User: The target is a metal-binding protein from Pleomorphomonas.
Target sequence: MKSHLLAIALLAASTSLAGAAGQTVDVVLNEGCMCCHEWIAHMQAAGYTVNASELDYDAITARKTQLGIPEDAASCHTAVVGGYAIEGHVPAALVDRLLAEKPDAVGLAAPGMPLGSPGMGADADAEPFDVLLIGKDGATRVFATVEPDRG
Starting binder, a 90-residue minibinder: MRRERRREFELEYTPKLQRFFQYAKEGEPVVAEELEELYRLVKEGPRGKEEILKEVLDELLEKIAEKGNISYEDAKRLHAILYRIWQRID

The predicted pose of the binder on its target:
Amino acid sequence: MKSHLLAIALLAASTSLAGAAGQTVDVVLNEGCMCCHEWIAHMQAAGYTVNASELDYDAITARKTQLGIPEDAASCHTAVVGGYAIEGHVPAALVDRLLAEKPDAVGLAAPGMPLGSPGMGADADAEPFDVLLIGKDGATRVFATVEPDRG
Amino acid sequence: MRRERRREFELEYTPKLQRFFQYAKEGEPVVAEELEELYRLVKEGPRGKEEILKEVLDELLEKIAEKGNISYEDAKRLHAILYRIWQRID
């Protein structure tokens, strides 16, 4: 009886830890972007391995163009996960959903730096923000509307 | 033209923003001249659809000037406002 309970608990713990484990996030950001580093920590807490590179403005802009990220969807950092672009402060749960659904798309964007988004900290004045799905043609549609952390 | 104005704006505010994050991290007083330079950069910089954002920025900068220091949270708000102004440059 005790051995069955331990086995169940170990399986449950393993399943939880393995949920996002093994996926690598390759992120480019400008030197000194503190909210970018906080988003990285958010992704690491969700079980992702993160490789970060600091690039200058022109190099990051060129990478966004190369990935097919529209200028109006741009944010302070740009990531690639599982072949998808992840632009900005996208919650890890939506990255998980993207990787599970595997749509035929470029990826996700949270344009700008929405207050109360992952990596921006809590903000009592934060408003809901959209995470966009970026189509292969550059058109975007709402993937999810996120309730921000208001503290 | 828009690309070049956006590039110039971000390249100019980025080193100032980095110093404000450093002030927040170390608990050092904010240099008043740097606040004025940042405000001038925004007010006299490229036009766009950002007039409300300039008012929000002005209020934040006044708060920072009155306190004489900047919190980490206010440095992140400053960054978010500047980036949204950047997005609105024509």
Structures and outcomes here are both computed, not measured: each verdict comes from a modelled complex and the scoring of its interface. The first candidate carries E10F/Q18R/F21V/K49E, with the first three on the binder's helix 1 and the fourth in a loop. How does it fare?

Expert: Together, these substitutions are predicted to improve binding, so all four carry forward into the current lead. In the start, binder E10 hydrogen-bonds to target N30 and packs on target Y57; F10 keeps both neighbours through packing alone. Q18 gives up a hydrogen bond to the backbone of target E31, and R18 lies against G32 instead. V21 still packs on M34, as F21 did, and position 49 has no steady target contact either way. An aromatic ring at 10 plausibly suits Y57, but with four changes made at once, none can be given the credit.

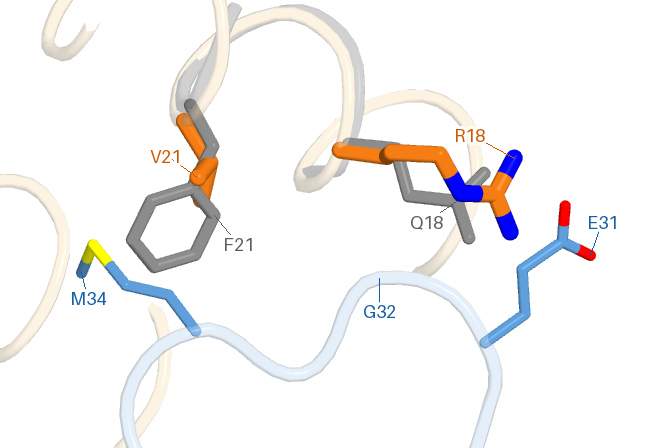
Close-up of Q18R/F21V, with the old side chains in gray, the new ones in orange and the target's E31, G32 and M34 in blue. The close-ups each come from a single predicted structure, whose polar contacts are dashed; some don't hold up in repeat predictions, and the text doesn't count them.

User: Next is R77K on helix 4. In the current lead, R77 forms salt bridges with target D123 and D125. What does lysine do there?

Expert: Predicted binding is about the same, so R77 stays. K77 keeps the salt bridge with D123 and loses the one with D125. Both side chains are positively charged, which is probably what matters most beside two aspartates.

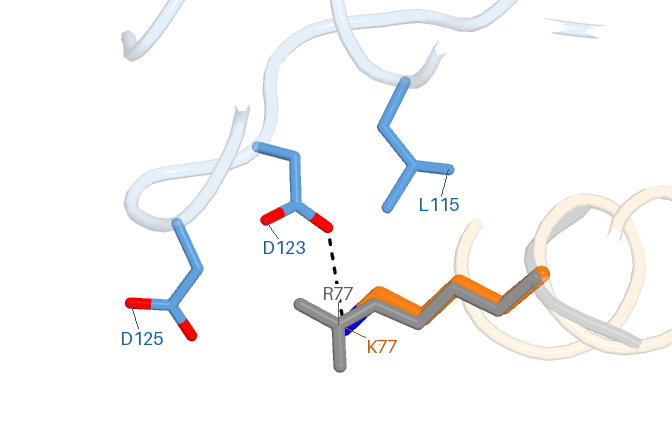
Close-up of R77K beside the target's L115, D123 and D125.

User: The next candidate combines R2N/F10T on helix 1 with K76I/Q87F on helix 4. What happens?

Expert: This combination is predicted to impair binding, and none of it is kept. R2 loses its salt bridge with target E71, and N2 finds no steady replacement. T10 still touches N30 and Y57, but without an aromatic ring. I76 gives up the salt bridge with E38 and the contacts with M34 and M120, packing only on E38. F87 swaps a hydrogen bond to the backbone of E71 for packing on S75 and M113. The whole binder also shifts, and R6 and R77 lose their salt bridges with E71 and D123. Losing so many charge pairs may explain the result, but the contacts can't say which substitution is to blame.

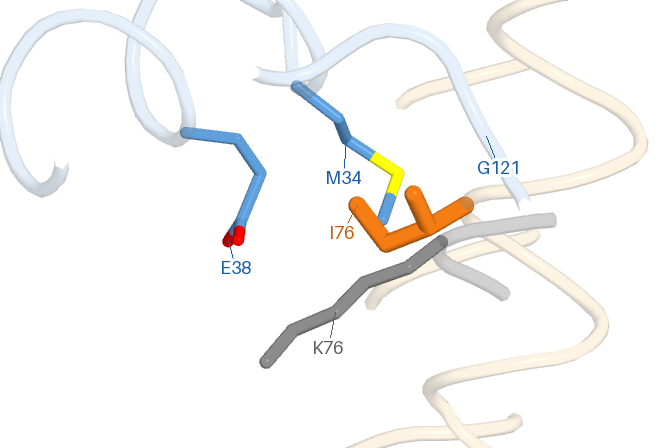
Close-up of K76I near the target's M34, E38 and G121, with the old binder laid onto the new pose.

User: Now F10W/R18K on helix 1 with K76Y/H79E on helix 4. How does that set compare with the current lead?

Expert: It is predicted to impair binding severely, so the lead is unchanged. W10 keeps Y57 but loses N30. K18 stays against G32 and adds a salt bridge with E31. Y76 replaces K76's salt bridge with E38 by a hydrogen bond and loses M120. E79 keeps the M113 contact of H79 and gains others, including hydrogen bonds to the backbone of M34 and C35. R77 also loses its salt bridge with D125. Several contacts are new, so the list alone doesn't account for so large a drop. One possible factor is the negative charge E79 brings to a target surface that already holds several acidic residues.

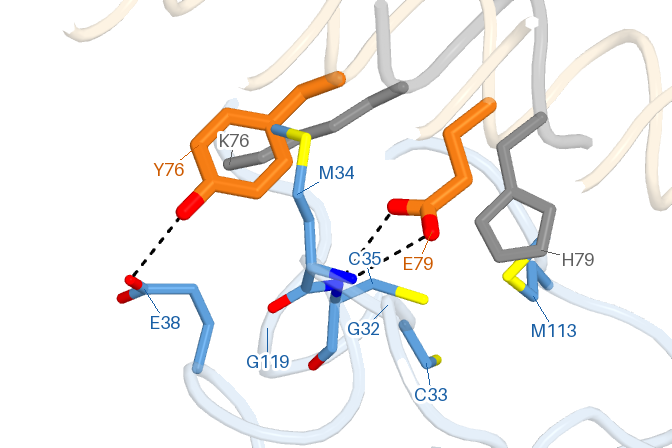
Close-up of K76Y/H79E around the target's G32, C33, M34, C35, E38, M113 and G119.

User: What about R3H/R18K on helix 1 with R77E/Y83K on helix 4? In the lead, R3 pairs with target E71, R18 packs on G32, R77 pairs with D123 and D125, and Y83 packs on A74, S75, G112 and M113 while hydrogen-bonding to the backbone of S75.

Expert: Predicted binding is far worse, and all four are dropped. The model no longer places the binder with any confidence, so the new contacts can't be read. E77 would set a negative charge near two aspartates, and K83 would replace an aromatic ring with a charged chain. Either could plausibly hurt, but the candidate doesn't separate them from each other or from the two helix 1 changes.

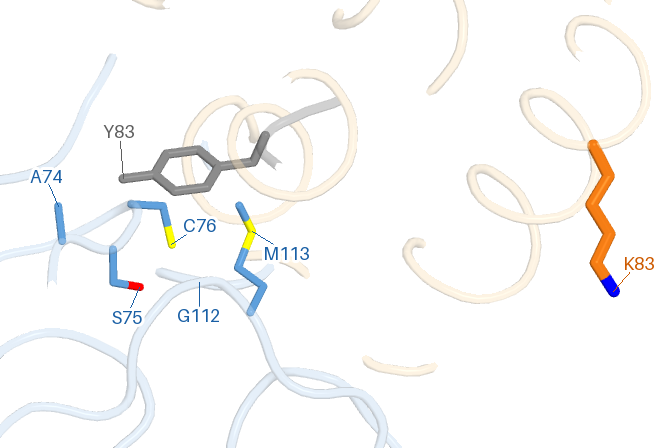
Close-up of Y83K, laid onto the earlier design's pose, near the target's A74, S75, C76, G112 and M113.

User: Back to position 77 alone, with R77Y. Does an aromatic side chain suit this spot?

Expert: It is predicted to impair binding, so R77 remains. Y77 packs on target L115 but forms no salt bridge with D123 or D125. Nearby, Y72 and K76 both leave M34, while Y72 picks up contacts with E38. The likeliest reason is the lost positive charge, since R77K kept that charge and held its ground.

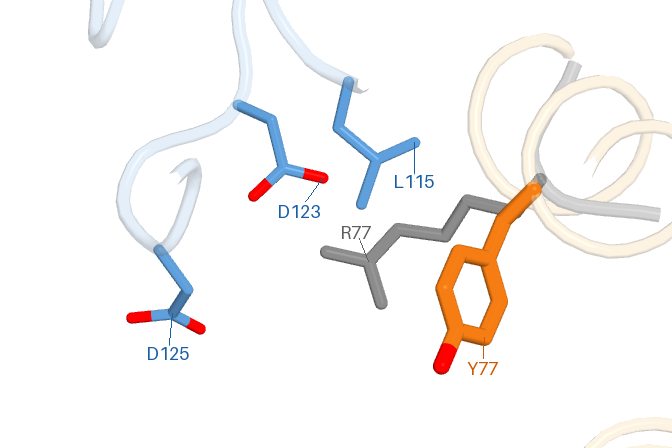
Close-up of R77Y beside the target's L115, D123 and D125.

User: Y72T is next, also on helix 4. Y72 packs on target M34 in the current lead. What does the much smaller threonine do?

Expert: It is predicted to improve binding, and T72 joins the current lead. The substitution looks like a loss at first, because T72 makes only slight contact with M34. However, K25 on helix 1 now packs on that methionine. A bulky ring at 72 may have been crowding the area, though the contacts only hint at this.

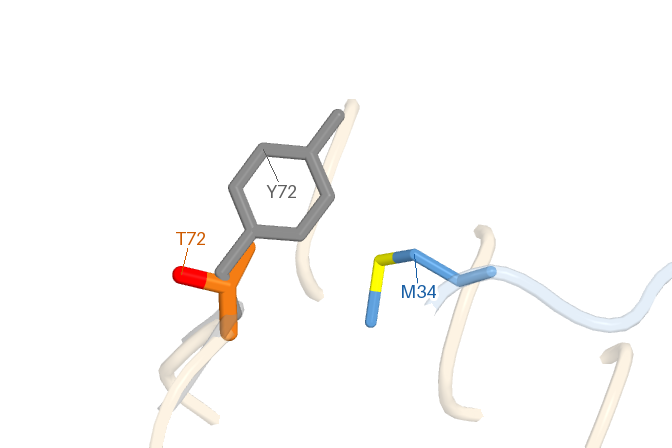
Close-up of Y72T at the target's M34.

User: With T72 in place, V21F puts phenylalanine back at position 21 on helix 1. Does the larger side chain help against M34?

Expert: It makes no real difference to predicted binding, and V21 is kept. Both side chains pack on M34, but K25 loses its contact there when F21 is present. The two effects may offset each other. Either hydrophobic side chain seems acceptable.

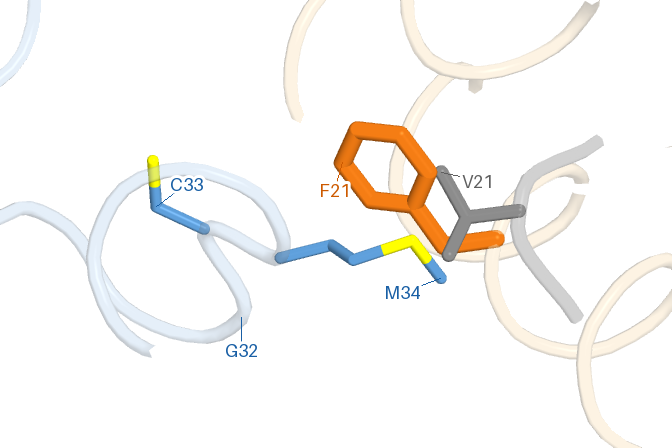
Close-up of V21F near the target's G32, C33 and M34.

User: Consider K76R on helix 4. K76 packs on target M34 and M120 and forms a salt bridge with E38. Is arginine a better fit?

Expert: Predicted binding holds level, so K76 stays. R76 keeps M34 and M120, adds G121 and hydrogen-bonds to the backbone of M120, but it no longer pairs with E38. The new contacts may make up for the lost salt bridge.

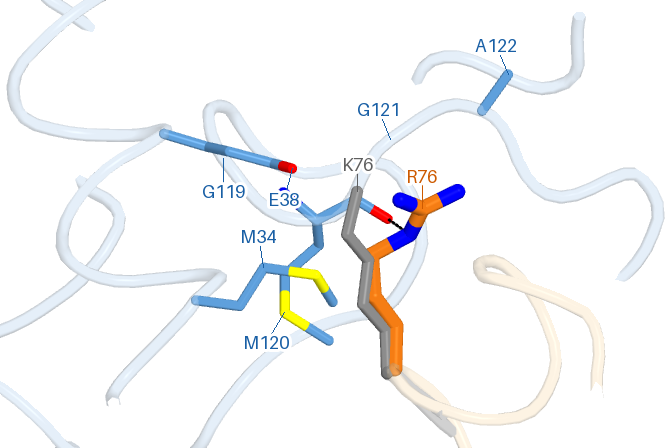
Close-up of K76R among the target's M34, E38, G119, M120, G121 and A122.

User: Then what of K76I at the same position, this time on its own? It removes the charge altogether.

Expert: This candidate also comes out about even with the current lead, and K76 is retained. I76 still packs on M34 and M120 but can't pair with E38. R77 loses its salt bridge with D125, and Q87 its hydrogen bond to the backbone of A74. With both R76 and I76 matching the lead, the salt bridge with E38 appears dispensable, while packing on the two methionines is common to all three.

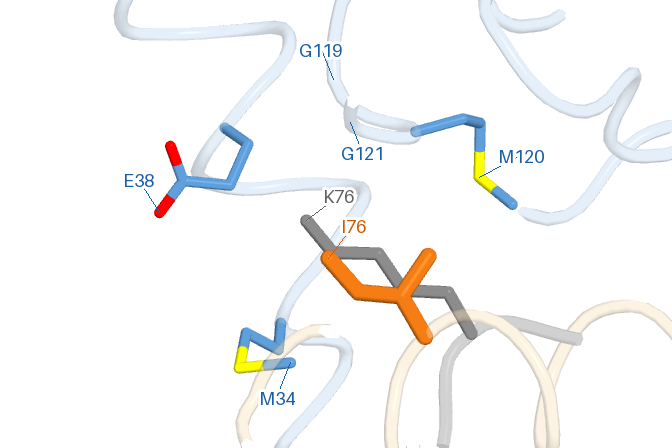
Close-up of K76I among the target's M34, E38, G119, M120 and G121.

User: Now R77D, which reverses the charge facing D123 and D125. What is the effect?

Expert: A severe loss of predicted binding, so R77 stays. D77 has no steady contact with the target, and R18 on helix 1 loses its hydrogen bond to the backbone of E31. Like charges repel, which probably explains why aspartate fares worse here than the uncharged Y77.

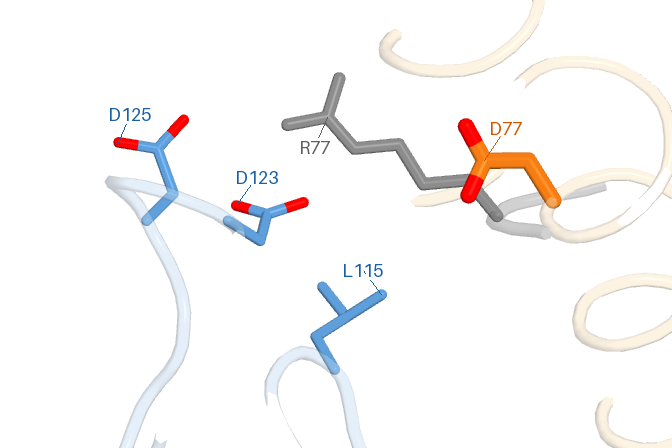
Close-up of R77D beside the target's L115, D123 and D125.

User: On helix 1, R7 packs on target Y57 and D58 and forms a salt bridge with D58. Could R7W do better by stacking on Y57?

Expert: No, R7W is predicted to impair binding drastically, and R7 is kept. The modelled placement of the binder becomes unreliable, so no contacts can be read for W7. Tryptophan can't supply the positive charge that pairs with D58, which is a reasonable explanation for the drop.

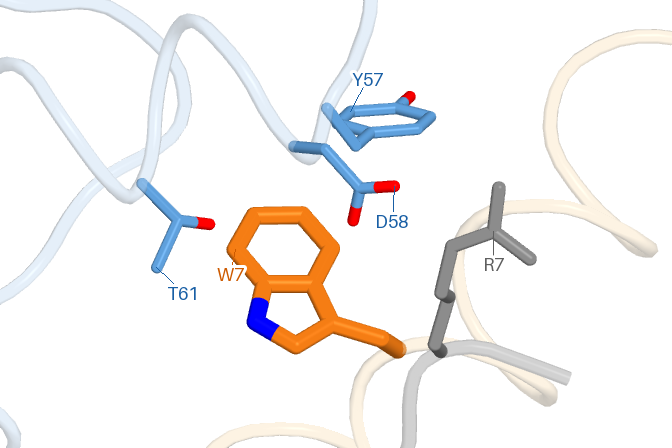
Close-up of R7W near the target's Y57, D58 and T61.

User: A80M, on helix 4, enlarges a small side chain that packs on target M113. Does more hydrophobic surface pay off?

Expert: Not measurably in the predictions: binding stays about the same, and A80 is kept. M80 holds on to M113 and also reaches L115, yet this extra packing brings no clear gain. The contacts don't show why.

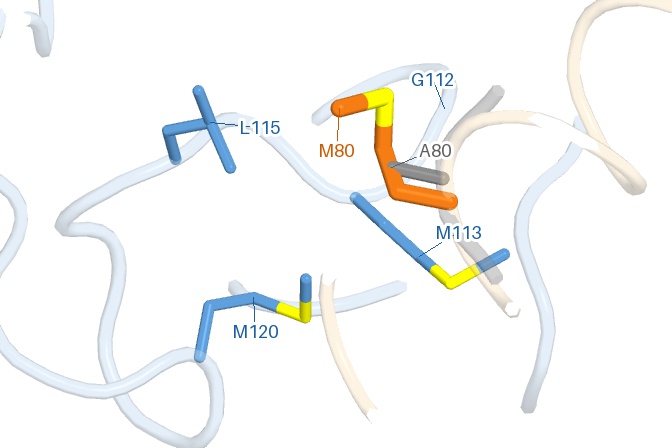
Close-up of A80M near the target's G112, M113, L115 and M120.

User: R6I is the next candidate. R6 sits on helix 1 and forms a salt bridge with target E71. What happens when it becomes isoleucine?

Expert: Predicted binding falls sharply, and R6 stays. The model loses confidence in where the binder sits, so the contacts of I6 are unknown. Isoleucine has no charge to offer E71, and losing that pair is the probable cause.

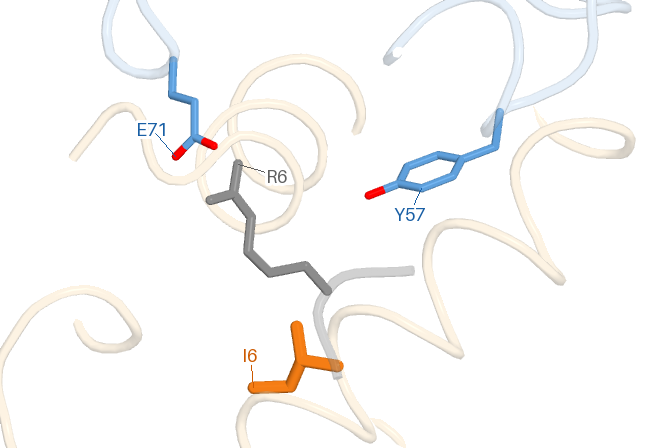
Close-up of R6I, laid onto the earlier design's pose, near the target's Y57 and E71.

User: Position 7 again, now with R7H. Can histidine stand in for the arginine?

Expert: It can't, according to the predictions, which show binding strongly impaired; R7 remains. H7 still packs on Y57 but loses both the packing and the salt bridge with D58. Y83 also loses its contact with A74. Since W7 fails too, an aromatic ring seems a poor substitute for arginine's charge here.

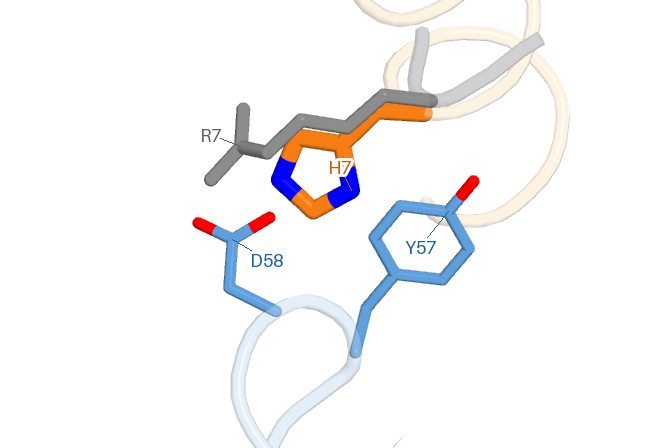
Close-up of R7H beside the target's Y57 and D58.

User: T14Y, on helix 1, changes a residue that only grazes target N30. What does tyrosine bring?

Expert: T14Y is predicted to improve binding, so Y14 enters the current lead. It packs on N30 and hydrogen-bonds to the backbone of E31 and C33. R18 shifts from G32 to a salt bridge with E31. Tyrosine's larger ring and its polar hydroxyl probably let it engage a loop that threonine hardly reached.

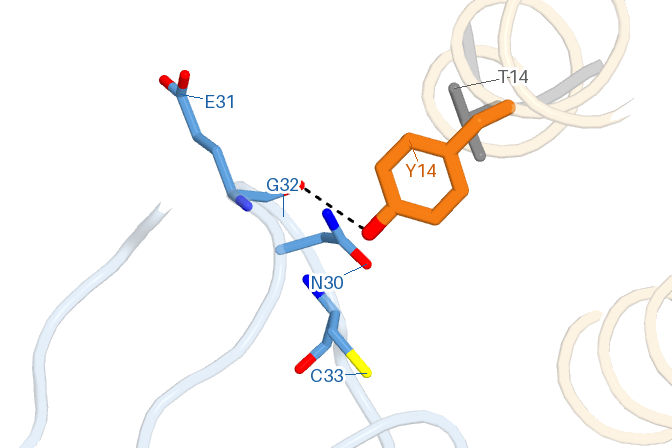
Close-up of T14Y at the target's N30, E31, G32 and C33.

User: And Y83A on helix 4, which removes the ring packing on A74, S75, G112 and M113?

Expert: Predicted binding is far worse, so Y83 stays. A83 touches only M113, and the hydrogen bond to the backbone of S75 is gone. The binder also shifts, and R77 loses its salt bridge with D123. Alanine is probably too small to fill the space the ring occupied.

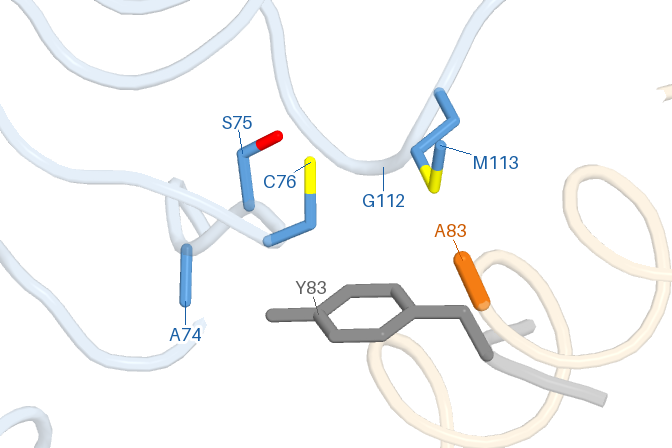
Close-up of Y83A near the target's A74, S75, C76, G112 and M113.

User: Which design is best overall?

Expert: The best is the lead that gained T14Y. It differs from the start by E10F/T14Y/Q18R/F21V/K49E/Y72T, and its predicted binding is far better than the start's. Whether it really binds is unknown.
Final design: MRRERRREFFLEYYPKLRRFVQYAKEGEPVVAEELEELYRLVKEGPRGEEEILKEVLDELLEKIAEKGNISTEDAKRLHAILYRIWQRID

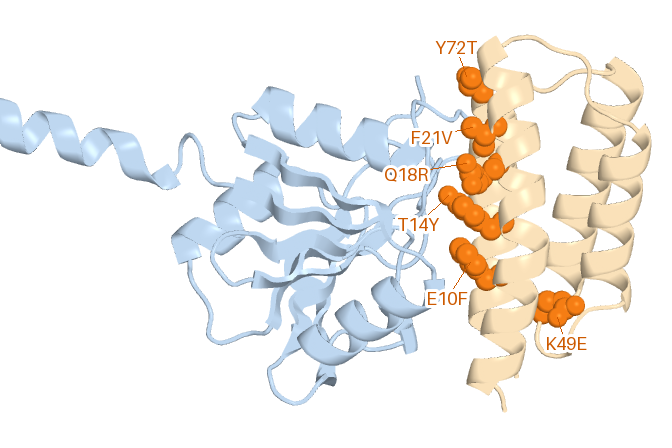
The whole final complex, with the target in pale blue, the binder in pale orange and the side chains that differ from the start as orange spheres.

User: So what does this target want from a binder?

Expert: The predictions favor positive charge against its acidic residues. On helix 1, arginine at 6 faces E71 and arginine at 7 faces D58; isoleucine at 6, and tryptophan or histidine at 7, are each predicted to be very costly. On helix 4, position 77 needs arginine or lysine for D123 and D125. Tyrosine is worse there, and aspartate much worse.

They also favor tyrosine at two places: Y83, packed among A74, S75, G112 and M113, and Y14, on the loop from N30 to C33. Alanine at 83 is a poor choice.

Around M34, threonine at 72 is preferred to tyrosine, and valine or phenylalanine serves at 21. Position 76 accepts lysine, arginine or isoleucine, and position 80 accepts alanine or methionine.

Some lessons remain tentative. Phenylalanine at 10 arrived with other changes, and threonine and tryptophan there were tried only in losing combinations, as was glutamate at 79. Above all, avoid removing the positive charges at 6, 7 and 77 or the ring at 83, and don't assume that more contacts mean better predicted binding.